Antibody Fv variants against an HTH luxR-type domain-containing protein from Pantoea

Target sequence: MLRVIGKHGENVFLTDKEIAVIGFYMTGMKLQQIACRTGMDVLKIRYHKRRVMRKLGVKNNKELILWFIANRPSFSLEEREG

Starting Fv: VH: QVQLQESGPGLVKPSETLSLTCTVSGFFDDEDLYHWVRQAPGKGLEWLGVIFSKEGTHYNTPFTSRLTISVDTSKNQFSLKLSSVTAADTAVYYCARQDQDDTYHWGQGTLVTVSS VL: EIVLTQSPDFQSVTPKEKVTITCRASQSVEDLLHWYQQKPDQSPKLLIKHASTLLSGIPSRFSGSGSGTDFTLTINSLEAEDAATYYCQQPKNSQHTFGQGTKLEIK

Structure prediction before any mutation:
Amino acid sequence: MLRVIGKHGENVFLTDKEIAVIGFYMTGMKLQQIACRTGMDVLKIRYHKRRVMRKLGVKNNKELILWFIANRPSFSLEEREG
Amino acid sequence: QVQLQESGPGLVKPSETLSLTCTVSGFFDDEDLYHWVRQAPGKGLEWLGVIFSKEGTHYNTPFTSRLTISVDTSKNQFSLKLSSVTAADTAVYYCARQDQDDTYHWGQGTLVTVSS
Amino acid sequence: EIVLTQSPDFQSVTPKEKVTITCRASQSVEDLLHWYQQKPDQSPKLLIKHASTLLSGIPSRFSGSGSGTDFTLTINSLEAEDAATYYCQQPKNSQHTFGQGTKLEIK
């Protein structure tokens, strides 16, 4: 579980599934590609993404992307490159 | 502004397949979900199912054996097929697009009558 | 399946009165609860999203409240044009549900 700061300054706690979905989404994957990568049903992936957005207080994908850019250090992604 | 329009036969014989198409005018957002909902005369709204691309479908439990929802993104269309219809399937059929706020944008609806 | 139960099923109302319609979910839907208005021979029209957010262009006499399992739609001063059937709807999971509807008529 990851603690982050929401758009309005509140403490927000993200689950492991929420972290994974957002992490993949921000690499440019479409939700269907995330489904293939994770083995999750695409409708469940959409649910997790929407739940993150509501927890963060962001209304759309643009606000989500702006929030992510401002909060990038909170997401520790393993280097895929070697 | 996205608009939706249902099309298809208004009369279907019992035991045959009800087939409807929804044309989505405007942009076809890749994160939107596309739904079918119906309403029997004088009755409430009944959710039938949803599609997100060709692989993300979910049907209301009573319809899992009879219902198919499909999409043709090249034509900006999604479709409903309901097999083995009876008089109980007489209803106004609505297509809808679910947006990022999880609210529906509805088509005008089309009455389908199941009768001999 | 999340069942939505509305109350009342039907109400005959005098203009200018306050009307309250309730929607109870069989399990928590958080604030993922929408209210639609439907007039005869028309598609449903969204009034309130996420339990309490009034859509642009909807008169301020409409309001919504609640979270979890218990939700309320309120019309503070009923007008003749508000005669319609009202539905709550939840989109929390992949299987959506509607309440059975509440029909309002003008006395």

The site was mostly helical, with basic residues such as R46, K49, R50, R51 and R54 alongside the hydrophobic V42, L43 and Y47. Target residues carry no prefix, while H: and L: mark the antibody's heavy and light chains, each numbered sequentially. All structures and outcomes here were computed, not measured.

Initially, H:E31, L:E30 and L:D31 formed salt bridges with K49, R51 and R54, respectively. H:L33 lay against R46, and H:F52 covered L31, V42 and L43. Each design was compared with the parent sequence, meaning the best one up to that point.

H:L33Q with H:F52H was far inferior by the score. The variant could not be placed reliably on the target, so its contacts were unknown. Both mutations made hydrophobic side chains more polar, which may have undermined the packing against R46 and the patch around L43.

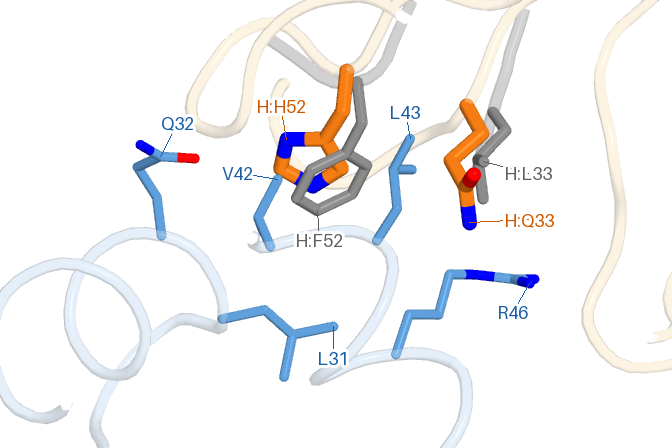
H:F52H and H:L33Q overlaid on the parent pose, with old side chains gray, new ones orange, and target L31, Q32, V42, L43 and R46 blue. Here and below, any dashes link polar atoms that lie close in one sampled model; the discussion ignores those that don't recur across predictions.

H:G56L with H:D101W underperformed badly in silico. The glycine had only grazed V42 and L43, and the aspartate R50. No dependable pose emerged, leaving added bulk, reduced loop flexibility and lost negative charge as possible causes.

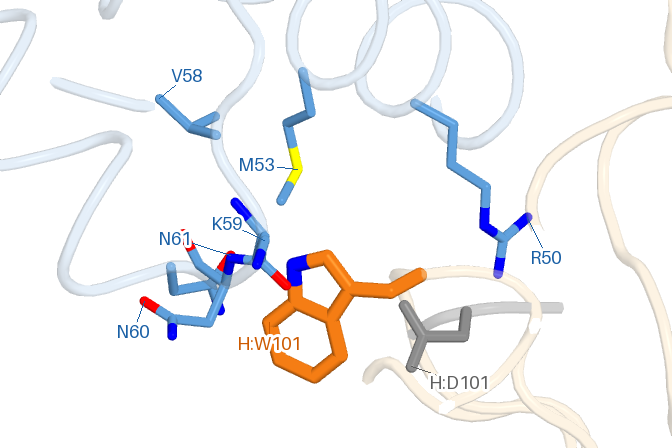
H:D101W with target R50, M53, K59 and N61.

H:E31Y with H:Q100D was predicted to impair binding severely, and its position on the target was uncertain. Besides pairing with K49, H:E31 had touched L31 and hydrogen-bonded to N61 and, through its backbone, R46. The H:Q100 backbone had bonded to R50. Tyrosine cannot replace a salt bridge, though either mutation could have been responsible.

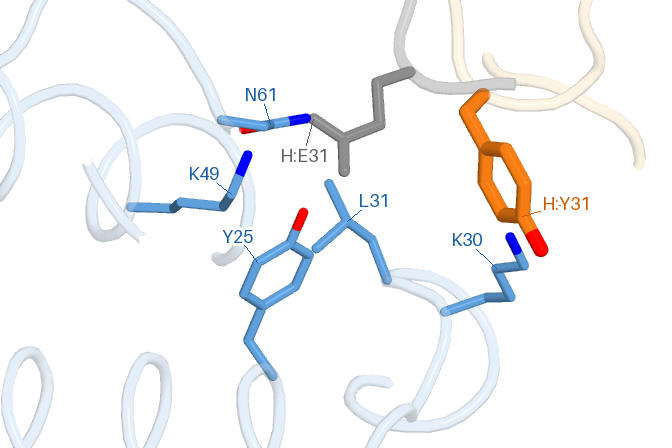
H:E31Y overlaid on the parent pose, with target L31, K49 and N61.

At the same positions, H:E31D with H:Q100F was inferior by the score, again without a trustworthy pose. Aspartate kept the charge but may have been too short to reach K49 and N61, while phenylalanine put a bulky ring into CDR-H3.

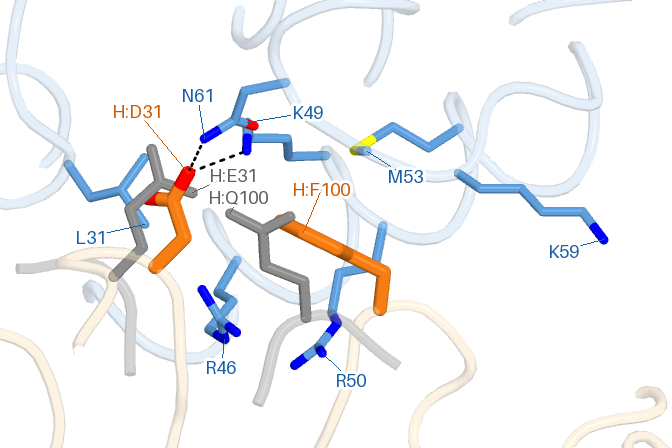
H:E31D and H:Q100F with target R46, K49, R50, M53 and N61.

H:D102Q with L:D31Y was predicted to be highly damaging. H:D102 had brushed R46 and R50, and L:D31 had paired with R54. The new contacts were unresolved, but removing these acids probably made a poorer match to the basic surface.

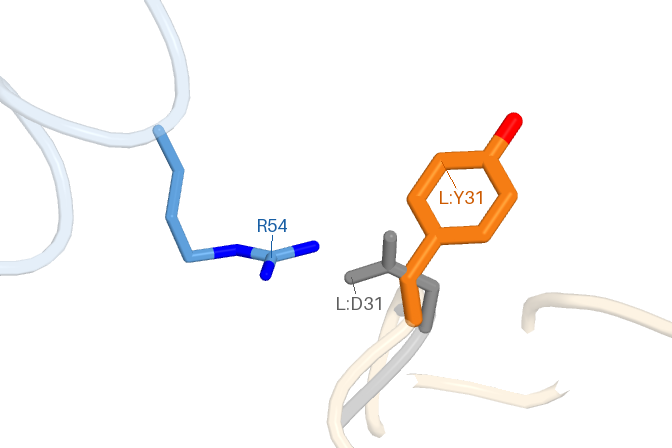
L:D31Y overlaid on the parent pose, with target R54.

L:D31T with L:L32P also underperformed by a wide margin and could not be placed with confidence. Threonine lacked the charge to pair with R54, which L:L32 had only skimmed, and proline may have distorted CDR-L1.

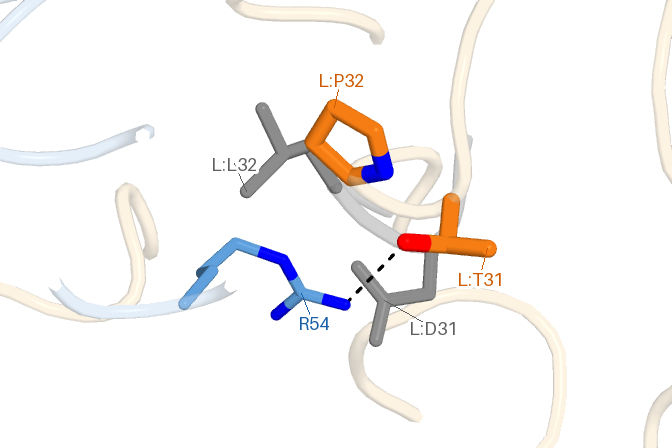
L:D31T and L:L32P with target R54.

L:P91G alone was predicted to improve binding and was carried forward. Neither residue kept up a contact with the target, so contacts at this position did not explain the gain. Glycine may have let CDR-L3 settle into a shape that proline prevented.

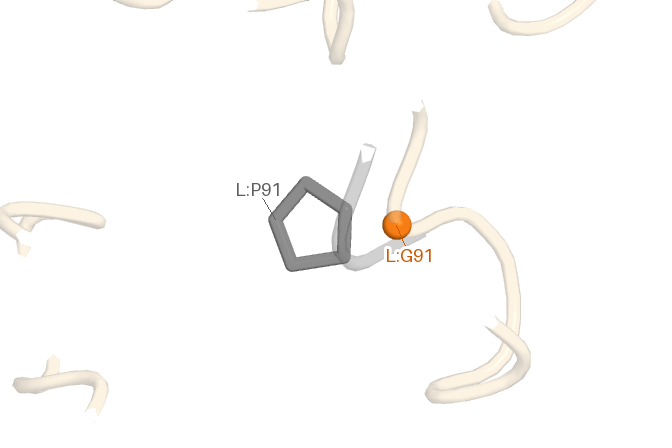
L:P91G, with no target residue near enough to show.

H:G56L with L:E30N was far inferior to the new parent sequence by the score, and gave no reliable pose. H:G56 had made only glancing contact with V42, whereas L:E30 had hydrogen-bonded to Y47 and paired with R51. Losing that charge was a plausible cost, but H:G56L had also been part of an earlier poor variant.

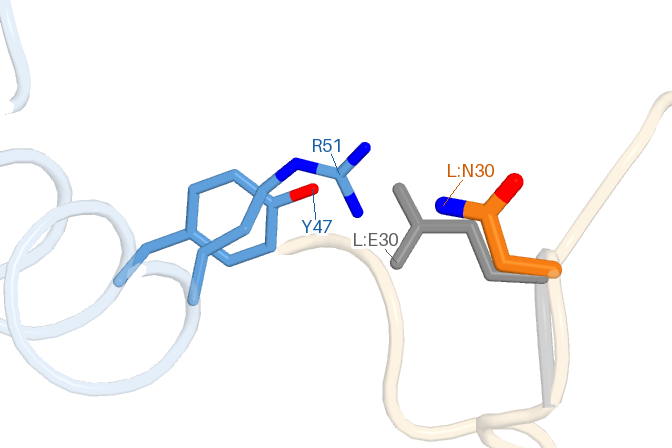
L:E30N overlaid on the parent pose, with target Y47 and R51.

H:F52D with H:D101T greatly outperformed the parent sequence in silico, and both were kept. The phenylalanine had rested against L31, V42, L43 and R46. Aspartate still touched L43 and R46 and added a salt bridge to the arginine, while H:T101 met K59 from a position that had lacked a stable contact.

Nearby, H:E31 left L31, gained a salt bridge to R46 and switched its backbone hydrogen bond from R46 to R50. H:L33 came against R50, and H:D30 lost a salt bridge to K30. Surrounding R46 with acids probably helped, although the two mutations were not tested separately.

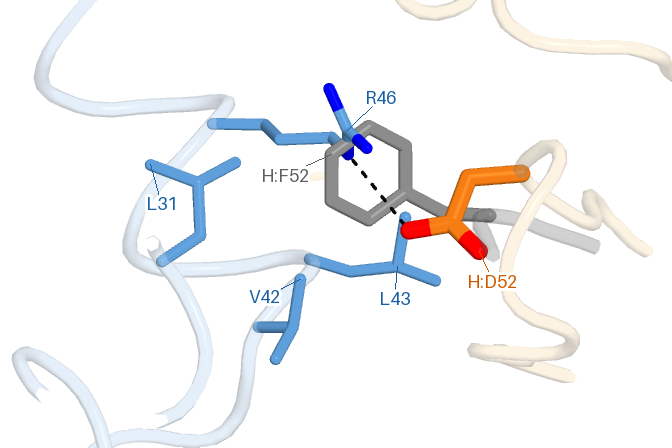
H:F52D with target L31, V42, L43 and R46.

H:E31N with H:Q98R was predicted to be very damaging, and no convincing pose was found. Neutral asparagine could not maintain the salt bridges to R46 and K49. H:Q98 had been just within reach of R50, so an arginine there may have added repulsion.

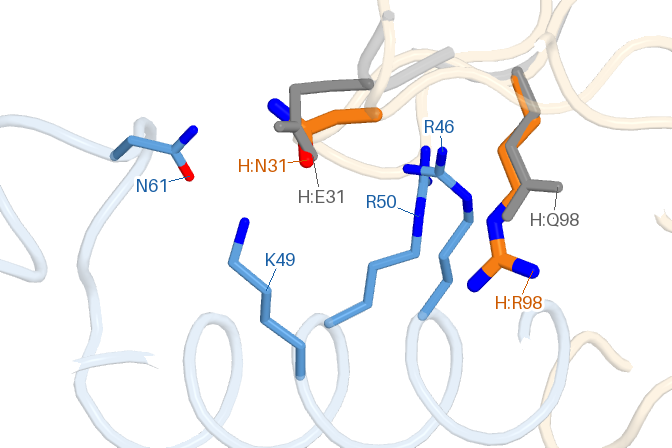
H:E31N and H:Q98R overlaid on the parent pose, with target R46, K49, R50 and N61.

With H:G56N and L:L32D, the modelled interface improved, and both entered the parent sequence. Where glycine had grazed L43, asparagine sat against V42 and L43. L:D32 gave up the leucine's contact with Y47 but stayed against R51, where negative charge may have helped even without a salt bridge. L:K92 now met Y47, L:E30 paired with K55 while nearing the like-charged E18, and H:H58 left K44. Asparagine adopts glycine-like backbone angles more readily than leucine, which might explain the contrast with the H:G56L designs.

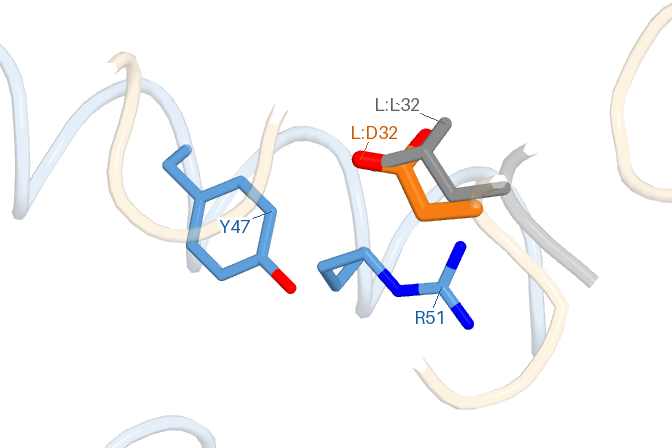
L:L32D with target Y47 and R51.

After H:L33Y with H:T101L, the modelled interface deteriorated sharply. Tyrosine kept the contact with R50, added packing against L43 and R46, and hydrogen-bonded to the backbone of L43 and Y47. However, H:E31 lost its salt bridges to R46 and K49, H:Q100 left M53, and H:L101 traded K59 for a faint contact with R50. The larger ring may have gained its contacts at the expense of more valuable ones.

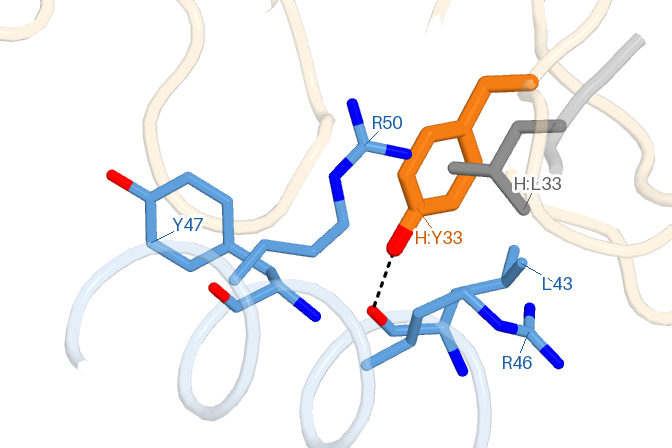
H:L33Y with target L43, R46, Y47 and R50.

L:N93D was predicted to be tolerated, with no clear gain, and was not retained. Aspartate preserved the contact with K44 and the hydrogen bond to H48 but lost the packing against Y47. Its charge found no salt bridge, suggesting that extra acidity alone was not enough.

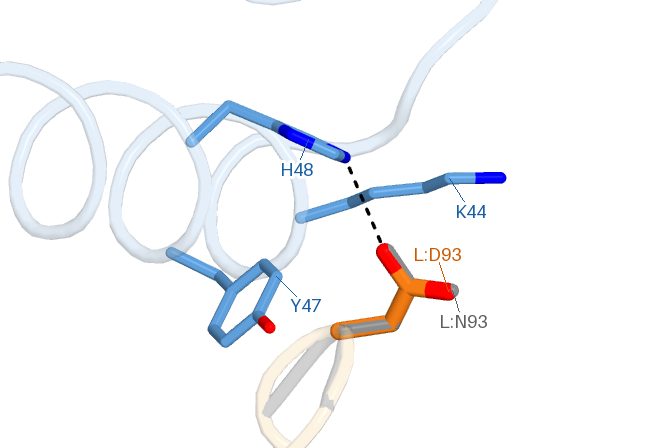
L:N93D with target K44, Y47 and H48.

H:D52Q with L:K92R was predicted to impair binding greatly. Glutamine merely brushed V42, and R46 lost its salt bridges to both this position and H:E31. H:L33 moved from R50 to L43 and R46. L:R92 hydrogen-bonded to Y47 in place of the lysine's packing. Disruption around R46 seemed the likelier cause.

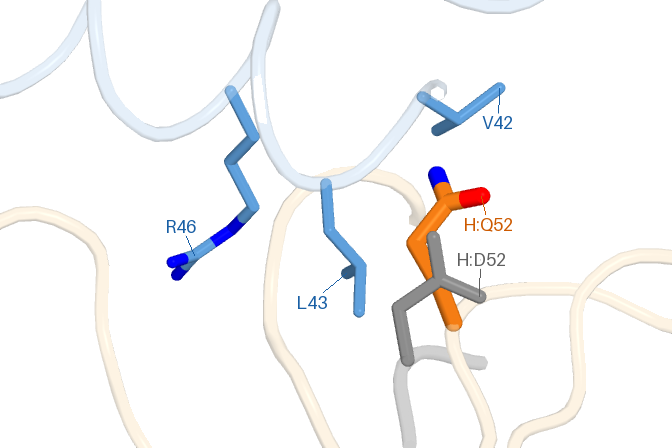
H:D52Q with target V42, L43 and R46.

H:D52E with L:K92Y was far inferior by the score. Glutamate retained the R46 salt bridge but not the packing against L43 and R46, while L:Y92 lay against K44 as well as Y47. H:N56 lost V42 and L43, and H:L33 moved from R50 to R46. The longer acid may have displaced CDR-H2, though the tyrosine could also have contributed.

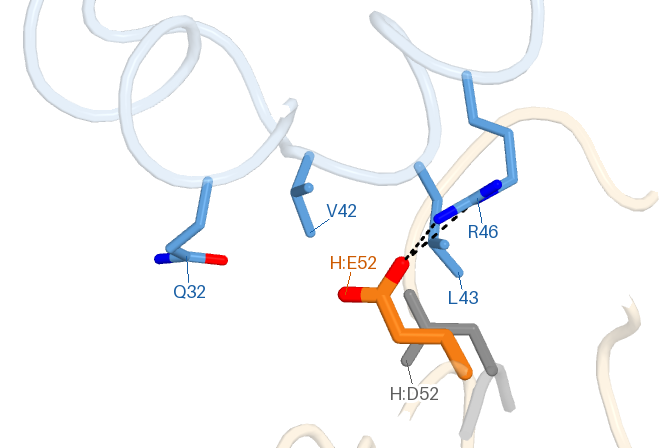
H:D52E with target Q32, V42, L43 and R46.

H:D52S with L:D32S underperformed heavily in silico, and the pose shifted. H:S52 made no lasting contact, and L:S32 engaged Y47 instead of R51. H:E31 exchanged its salt bridge with R46 for one with R50. Removing both acids may have loosened the interactions that oriented the antibody.

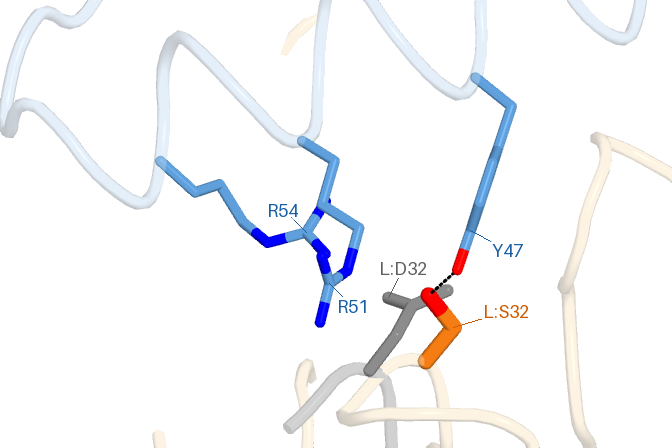
L:D32S with target Y47, R51 and R54.

The best design overall combined L:P91G, H:F52D, H:D101T, H:G56N and L:L32D. It was far superior to the start by the score, with a confidently predicted interface.

Final Fv: VH: QVQLQESGPGLVKPSETLSLTCTVSGFFDDEDLYHWVRQAPGKGLEWLGVIDSKENTHYNTPFTSRLTISVDTSKNQFSLKLSSVTAADTAVYYCARQDQTDTYHWGQGTLVTVSS VL: EIVLTQSPDFQSVTPKEKVTITCRASQSVEDDLHWYQQKPDQSPKLLIKHASTLLSGIPSRFSGSGSGTDFTLTINSLEAEDAATYYCQQGKNSQHTFGQGTKLEIK

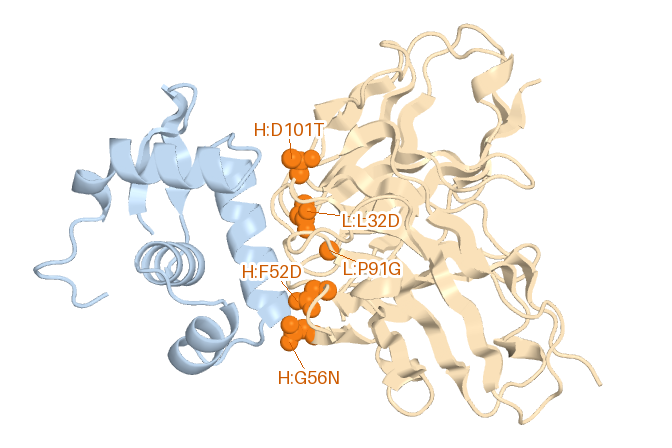
The whole final complex, with the target pale blue, the antibody pale orange and side chains differing from the start as orange spheres.

Against this target, the predictions favored acids placed to meet particular basic residues: H:E31 with R46 and K49, H:D52 with R46, H:D102 with R50, L:E30 with R51 and K55, and L:D31 with R51 and R54. Length appeared to matter alongside charge, with glutamate preferred at H:31 and aspartate at H:52.

Around those acids, they favored modestly sized side chains: H:L33 against R50, H:N56 against V42 and L43, H:T101 against K59 and L:D32 against R51, with glycine rather than proline at L:91. They argued against neutralizing the paired acids, adding positive charge near R50, or putting bulkier residues at H:33, H:56 and H:101. Only L:P91G and L:N93D were tested alone, so the other preferences were inferred from paired mutations.